Interviewer: An isoleucine sits on a strand of the target, a GNAT family N-acetyltransferase from Roseibium, where both helices of a 71-residue minibinder meet it.

The target sequence is: MLQPARTWFRTKRQKSCNEPFSGVSGLSGTFRPLRGDEKSAFRDLLLRLDPESRRNRFAMTVDDSFLVSYAETSFAQSPVIFGYFEDGVLRGTAELRTLPEPHMAEAAFCVEKGWRRNGVGTRLMDALLNEARDLQIEHIYISCLAANHTMQALARKFAARLTYQSGDMIGLIKAPKARMKDWIRNNVARTLFQPRRLASAASGQQS

The starting binder is: NKKKIERKIKIIKYIIKIIDYIIVKLRKALFNSKISKKKKKKIQKLIQIFWKIYLFLMVKLHKLEKKLQNI

In silico complex, binder last:
């Protein structure tokens, strides 16, 4: 039903998401950006999170009302939310939110329990970093609880500079520089196929 | 009553933008300067405080926007 992102998925999947961790070959799902009409899928993913997963994502106790509000607002403020869809159900996300300083963004990750340890977080980070390059984002900030060892491991895998305060971790990732062939492909695609992308982001913020 | 809610929404949106800016400045200071470990700890704690305020304001903004829709 939702296979319209095959070009998106093929491009991002073929870059580095299929890196030699062969244990990921068991993933049957699709990695792609969420569309504007998929807000409810994001909301439903958040509502399925157990209390510990909610605390790991938000660094505090949150209820369902908060999560509904967050999903609604996140679509208004994030230029891209990447998702992992398995059997048509959203199981994990990476949010990239641009900041009021040029070339800076904040990232947030959420993978449903049961789909962790299968490389979903790694592939979401890789897709997010490729998009950050396309958006000319140079610095990406991540925050989480110090007890969130899964997020810490993910950040370290991508060479984040980490700083710890009792209970909290803040990481800084420098987005990888585009290779020449990627630069040529991305600039051609941007020229020919992306005028609606900017309009779509602007229309979400114009209201 | 409708105008009062609209004013609150505008104010909260403005405060959210200011908080985003403050967090950016604090994050840059945390990673870009030669600061003592004691000052790093203080800056990082301030970032977490402002981030939690940001989330609270986003929830409040959503509740006000829902209230406006029902008028």

What kind of evidence do we have?

Designer: All structures and shifts in binding are computed, and none is confirmed by measurement. Each design mutates the baseline, the best binder so far, and is compared with it.

Interviewer: What does Gln44Phe + Met58Phe do?

Designer: Both lie on the binder's second helix. Gln44 hydrogen-bonds to target Thr163 beside that isoleucine, Ile170, while Met58 rests against target Thr73 and Gln77. Predicted affinity falls sharply, so the baseline stays. No reliable bound arrangement emerges, leaving the cause unclear.

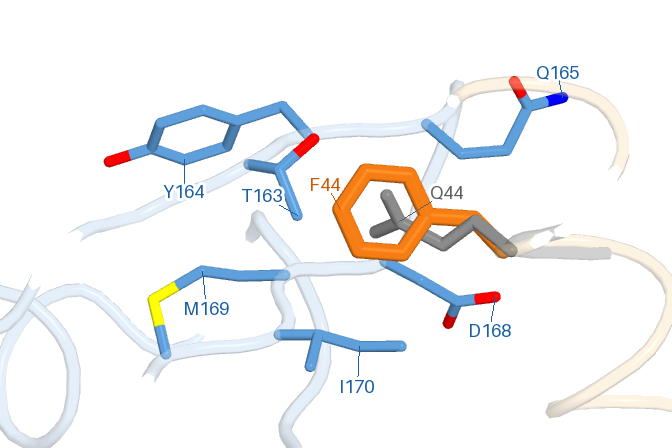
Gln44Phe, overlaid on the earlier pose near target Thr163 and Ile170, with the old side chain gray, the new orange and target residues blue. These views use one predicted model apiece and draw its polar contacts as dashes; only those that persist from model to model count as bonds in the text.

Interviewer: And Val24Ala + Trp51Lys?

Designer: Val24, on the first helix, touches the target's Leu99 to Glu101 loop, and Trp51, on the second, touches target Phe58. The modelled interaction gets stronger, and this becomes the baseline. Ala24 only grazes target Glu101, while Lys51 forms a salt bridge with target Glu106 and a hydrogen bond to Ser143. Charge pairing may help, though neither mutation is tested alone.

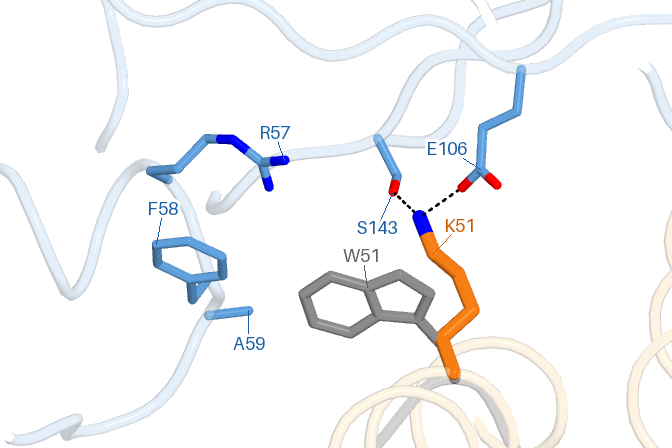
Trp51Lys beside target Phe58, Glu106 and Ser143.

Interviewer: How about Asp20Glu + Leu55Glu?

Designer: Asp20, on the first helix, pairs with target Arg97. Leu55, on the second, nestles among target Met60, Phe66 and Tyr70. The pair is computed to be highly unfavorable and is dropped. There is no trustworthy pose, but burying a charge among hydrophobic groups is a plausible cost.

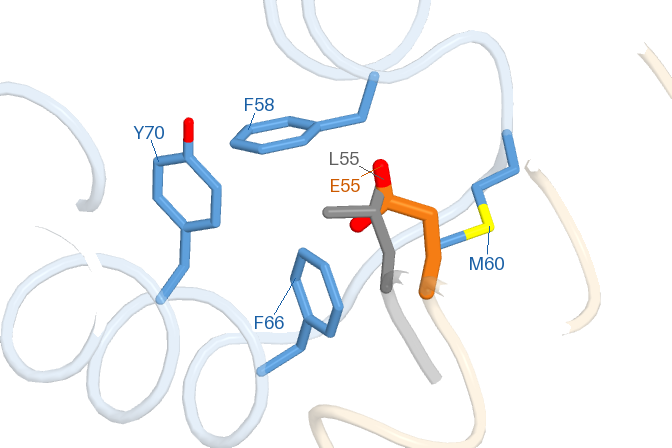
Leu55Glu among target Phe58, Met60, Phe66 and Tyr70.

Interviewer: What happens with Lys40Thr + Gln44Tyr?

Designer: Lys40, on the second helix, brushes target Thr163 and Gln165, while Gln44 hydrogen-bonds to target Thr163 and the Asp168 backbone. Predicted affinity falls, and neither is kept. Thr40 has no lasting contact, and Tyr44 lies against target Gln165, Asp168 and Ile170. Its packing may not repay the lost hydrogen bonds.

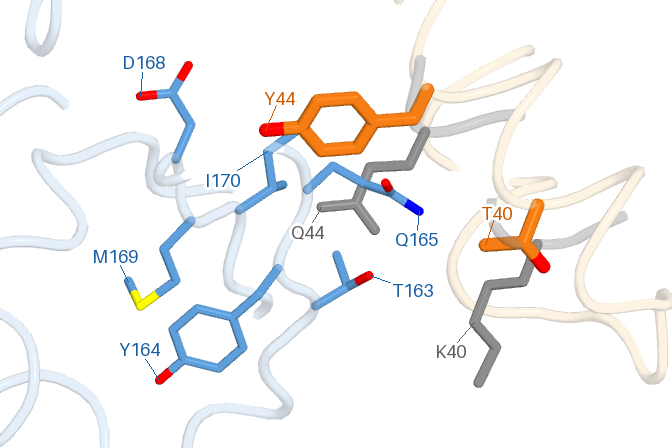
Lys40Thr + Gln44Tyr near target Thr163, Gln165, Asp168 and Ile170.

Interviewer: And Phe31Leu + Gln44Tyr + Gln48Tyr + Lys51Glu?

Designer: Phe31, on the first helix, covers target strand residues including Arg161, Ile170 and Leu172. Binder Gln44, Gln48 and Lys51 meet target Thr163, Asp168 and Glu106, respectively. The modelled interaction gets much weaker, so the baseline holds. No dependable complex forms in the model. Repulsion between binder Glu51 and target Glu106 is one possible cause.

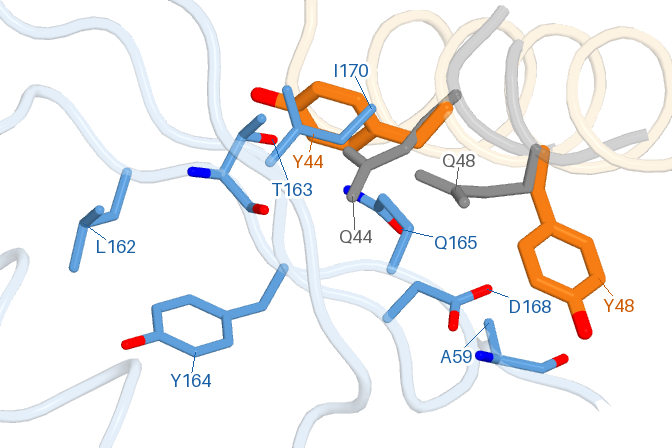
Gln44Tyr + Gln48Tyr, overlaid on the earlier pose near target Thr163, Asp168 and Ile170.

Interviewer: What about Gln44Phe alone?

Designer: Besides its hydrogen bonds, Gln44 touches target Thr163, Gln165 and Ile170. Predicted affinity rises, and the mutation is carried forward. The ring spreads across target Thr163 to Gln165 and Asp168 to Ile170, so broad packing probably outweighs the lost bonds. Its earlier failure came with Met58Phe and a different baseline, suggesting that context matters.

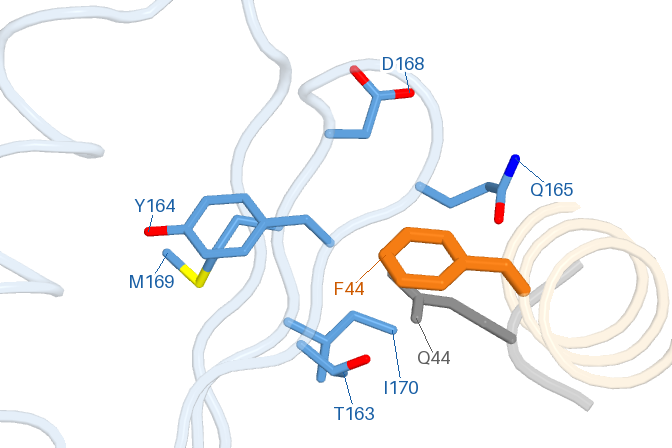
Gln44Phe against target Thr163, Tyr164, Met169 and Ile170.

Interviewer: What comes of Arg27Val + Lys45Arg?

Designer: Arg27, on the first helix, pairs with target Glu106 and touches Tyr141. Lys45, on the second, has no regular partner. The design is predicted to boost binding and becomes the baseline. Val27 meets target Met104 and Tyr141, binder Ile23 also reaches that tyrosine, and Arg45 stays unengaged. A compact hydrophobic group may suit this patch, with binder Lys51 already serving target Glu106.

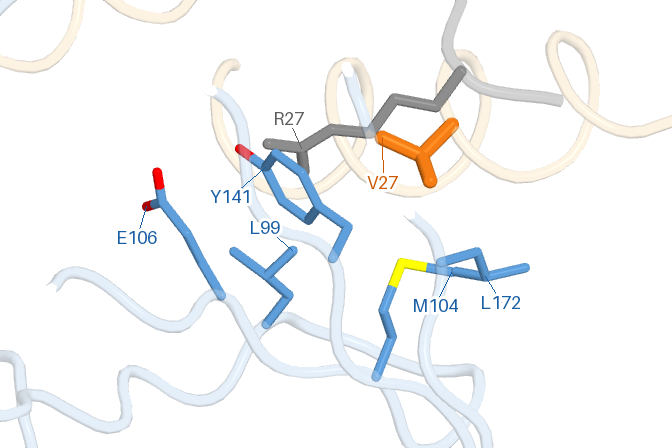
Arg27Val near target Met104, Glu106 and Tyr141.

Interviewer: How does Ile16Gln + Gln48Val + Met58Phe + Val59Pro fare?

Designer: Ile16, on the first helix, skims target Gln77, and Gln48 hydrogen-bonds to target Asp168. Met58 contacts Tyr70, Thr73 and Gln77 on a target helix, where Val59 contacts Phe66 and Ser69. The modelled interaction gets stronger, and all four are kept. Gln16 hydrogen-bonds to target Gln77, Val48 touches target Asp168, and binder Phe58 lies over target Tyr70, Thr73 and Ser74. Pro59 keeps valine's partners. Proline often bends helices and might adjust the fit, but the credit cannot be divided.

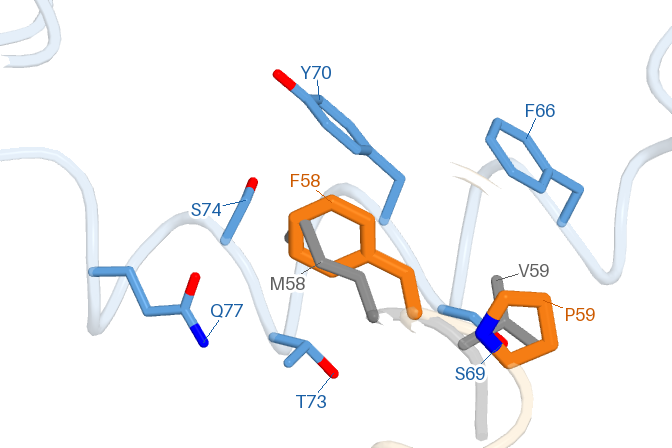
Met58Phe + Val59Pro along target Phe66, Ser69, Tyr70, Thr73 and Ser74.

Interviewer: And Tyr54Phe + Glu65Gln?

Designer: On the second helix, Tyr54 leans on target Arg97 and hydrogen-bonds to it, while Glu65 just reaches target Thr73. Predicted affinity is about the same, so the baseline stays. Phe54 retains the packing without the bond, and Gln65 remains peripheral. The hydroxyl seems dispensable, although new contacts from binder His62 could compensate.

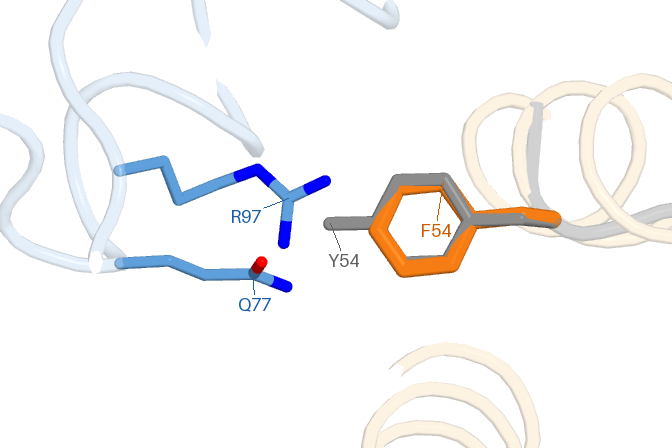
Tyr54Phe beside target Gln77 and Arg97.

Interviewer: What does Lys25Tyr + Leu30Glu do?

Designer: On the first helix, Lys25 forms a salt bridge with target Glu101, and Leu30 touches target Thr163 and Ile170. The modelled interaction is essentially unchanged, and neither is adopted. Tyr25 loses steady contact, while Glu30 hydrogen-bonds to target Thr163. Either these positions are tolerant or the effects cancel.

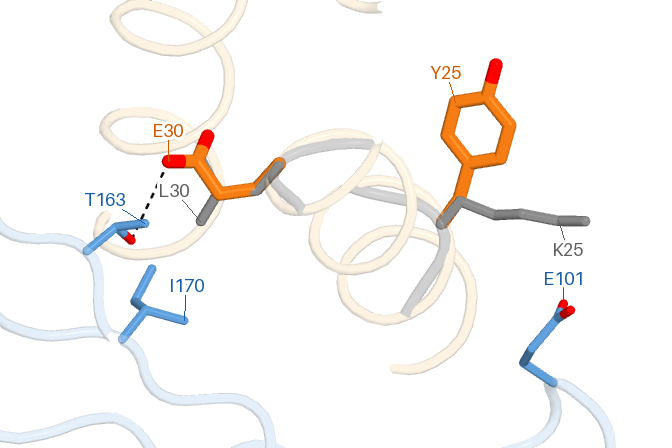
Lys25Tyr + Leu30Glu near target Glu101, Thr163 and Ile170.

Interviewer: How about Leu55Phe + Glu65Asp?

Designer: Leu55 sits among target Phe58, Met60, Phe66 and Tyr70, and Glu65 grazes target Thr73. Predicted affinity holds level, leaving the baseline in place. Both replacements keep the same partners, suggesting that the hydrophobic cluster accepts a ring as readily as leucine.

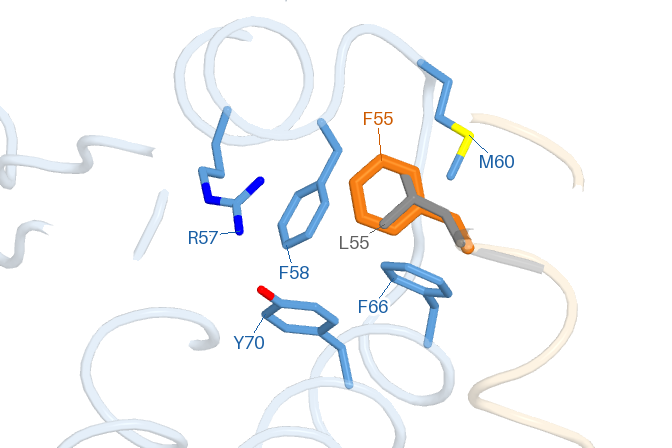
Leu55Phe among target Phe58, Met60, Phe66 and Tyr70.

Interviewer: And Ile23Met?

Designer: Ile23, on the first helix, rests on target Tyr141. The mutation is computed to be roughly neutral and is not kept. Methionine only brushes the ring, so this contact probably contributes little.

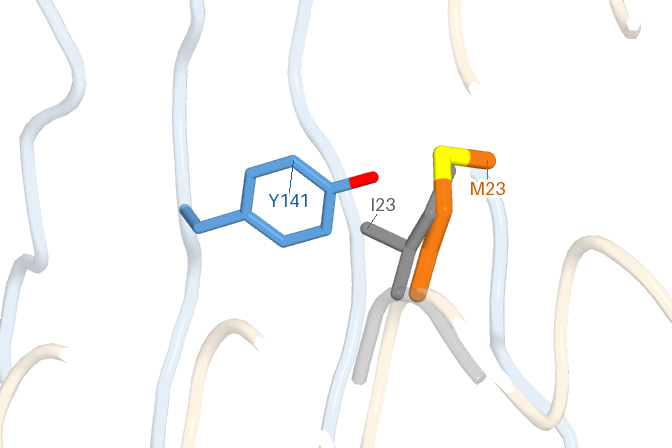
Ile23Met beside target Tyr141.

Interviewer: What happens with Pro59Lys + Lys66Met?

Designer: Pro59 touches target Phe66 and Ser69, while binder Lys66, farther along the second helix, has no stable contact. The design is predicted to diminish binding and is set aside. Lys59 keeps only target Phe66, Met66 remains unengaged, and binder His62 loses its hydrogen bond to target Glu72. A long, charged side chain may fit poorly against the target helix.

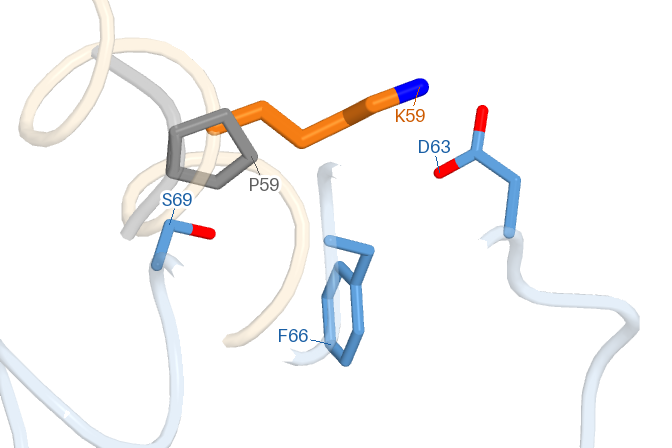
Pro59Lys near target Asp63, Phe66 and Ser69.

Interviewer: What about Tyr21Met + Phe44Glu + Pro59Leu + Lys66Arg?

Designer: Tyr21, on the first helix, touches target Pro100. Phe44 covers the target strands around Ile170, Pro59 meets target Phe66 and Ser69, and Lys66 is free. Predicted affinity falls steeply, so the baseline stays. Met21 keeps its partner, Leu59 touches target Met60 and Phe66, and Arg66 hydrogen-bonds to target Ser65. Glu44 hydrogen-bonds to target Thr163 but leaves the rest of the patch. Lost aromatic coverage is a likely contributor, though it is not isolated.

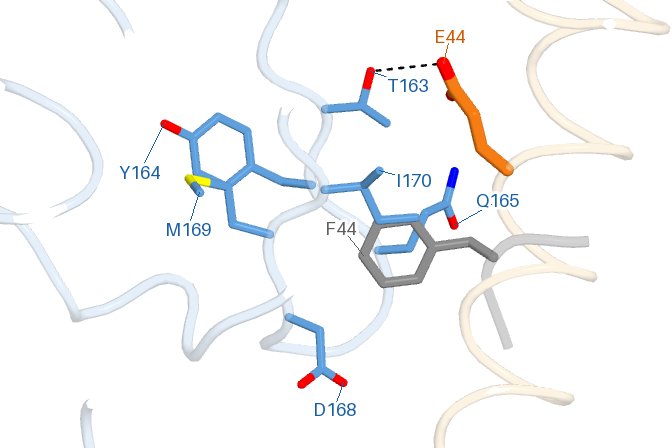
Phe44Glu near target Thr163, Tyr164, Asp168 and Ile170.

Interviewer: And Phe31Gln + Pro59Glu?

Designer: Phe31 lies across target Arg161, Thr163 and Ile170 to Leu172, with Pro59 against target Phe66 and Ser69. The modelled interaction gets far weaker, and both are dropped. Gln31 retains the backbone hydrogen bond to target Arg161 but leaves Ile170 and reaches His139. Glu59 sits near the like charge of target Asp63. Reduced packing and repulsion could both contribute.

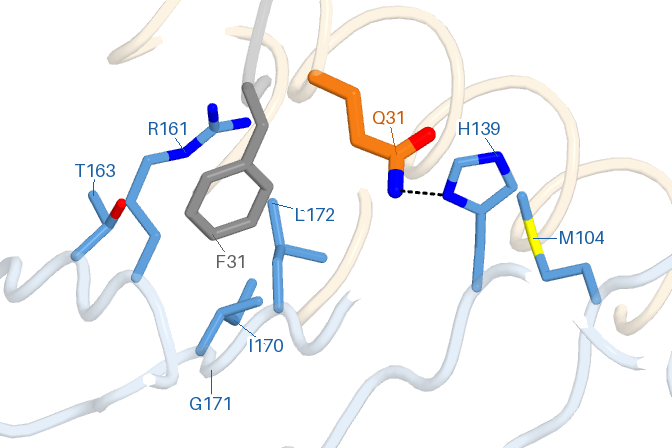
Phe31Gln near target His139, Arg161, Ile170 and Leu172.

Interviewer: Which design is best overall?

Designer: It is the baseline carrying Ile16Gln + Val24Ala + Arg27Val + Gln44Phe + Lys45Arg + Gln48Val + Trp51Lys + Met58Phe + Val59Pro. Its predicted affinity is far above the starting binder's, and its interface is modelled with confidence.

Its sequence is: NKKKIERKIKIIKYIQKIIDYIIAKLVKALFNSKISKKKKKKIFRLIVIFKKIYLFLFPKLHKLEKKLQNI

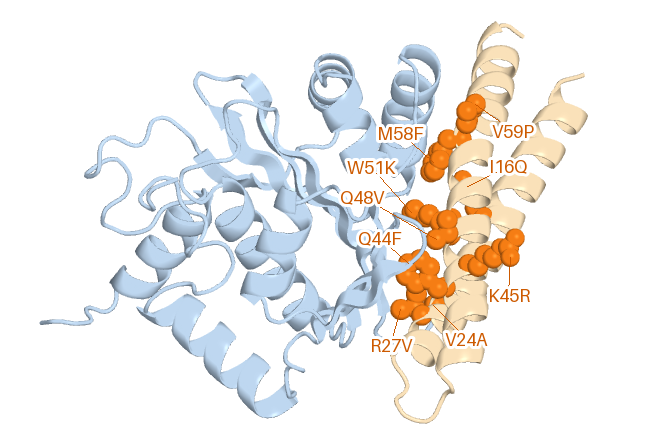
The final complex, with the target pale blue, the binder pale orange and the mutated side chains as orange spheres.

Interviewer: So what does this target want from a binder?

Designer: The predictions favor phenylalanines at binder positions 31 and 44, covering the target strands around Ile170, with position 44 the only gain shown in isolation. They favor leucine or phenylalanine at binder position 55, in the cluster around target Met60 and Phe66.

With less certainty about individual contributions, they favor small hydrophobic residues at binder positions 24 and 27 near target Met104, and binder Phe58 and Pro59 along the target helix. Complementary charges lie between these patches, with binder Lys51 facing target Glu106 and binder Asp20 facing target Arg97.

They disfavor designs with glutamate at binder positions 44, 51 or 55, either charge at 59, or no ring at 31, although each warning comes from combined mutations. Context also counts, since Gln44Phe + Met58Phe is computed to be highly unfavorable in the starting binder, yet both belong to the best design.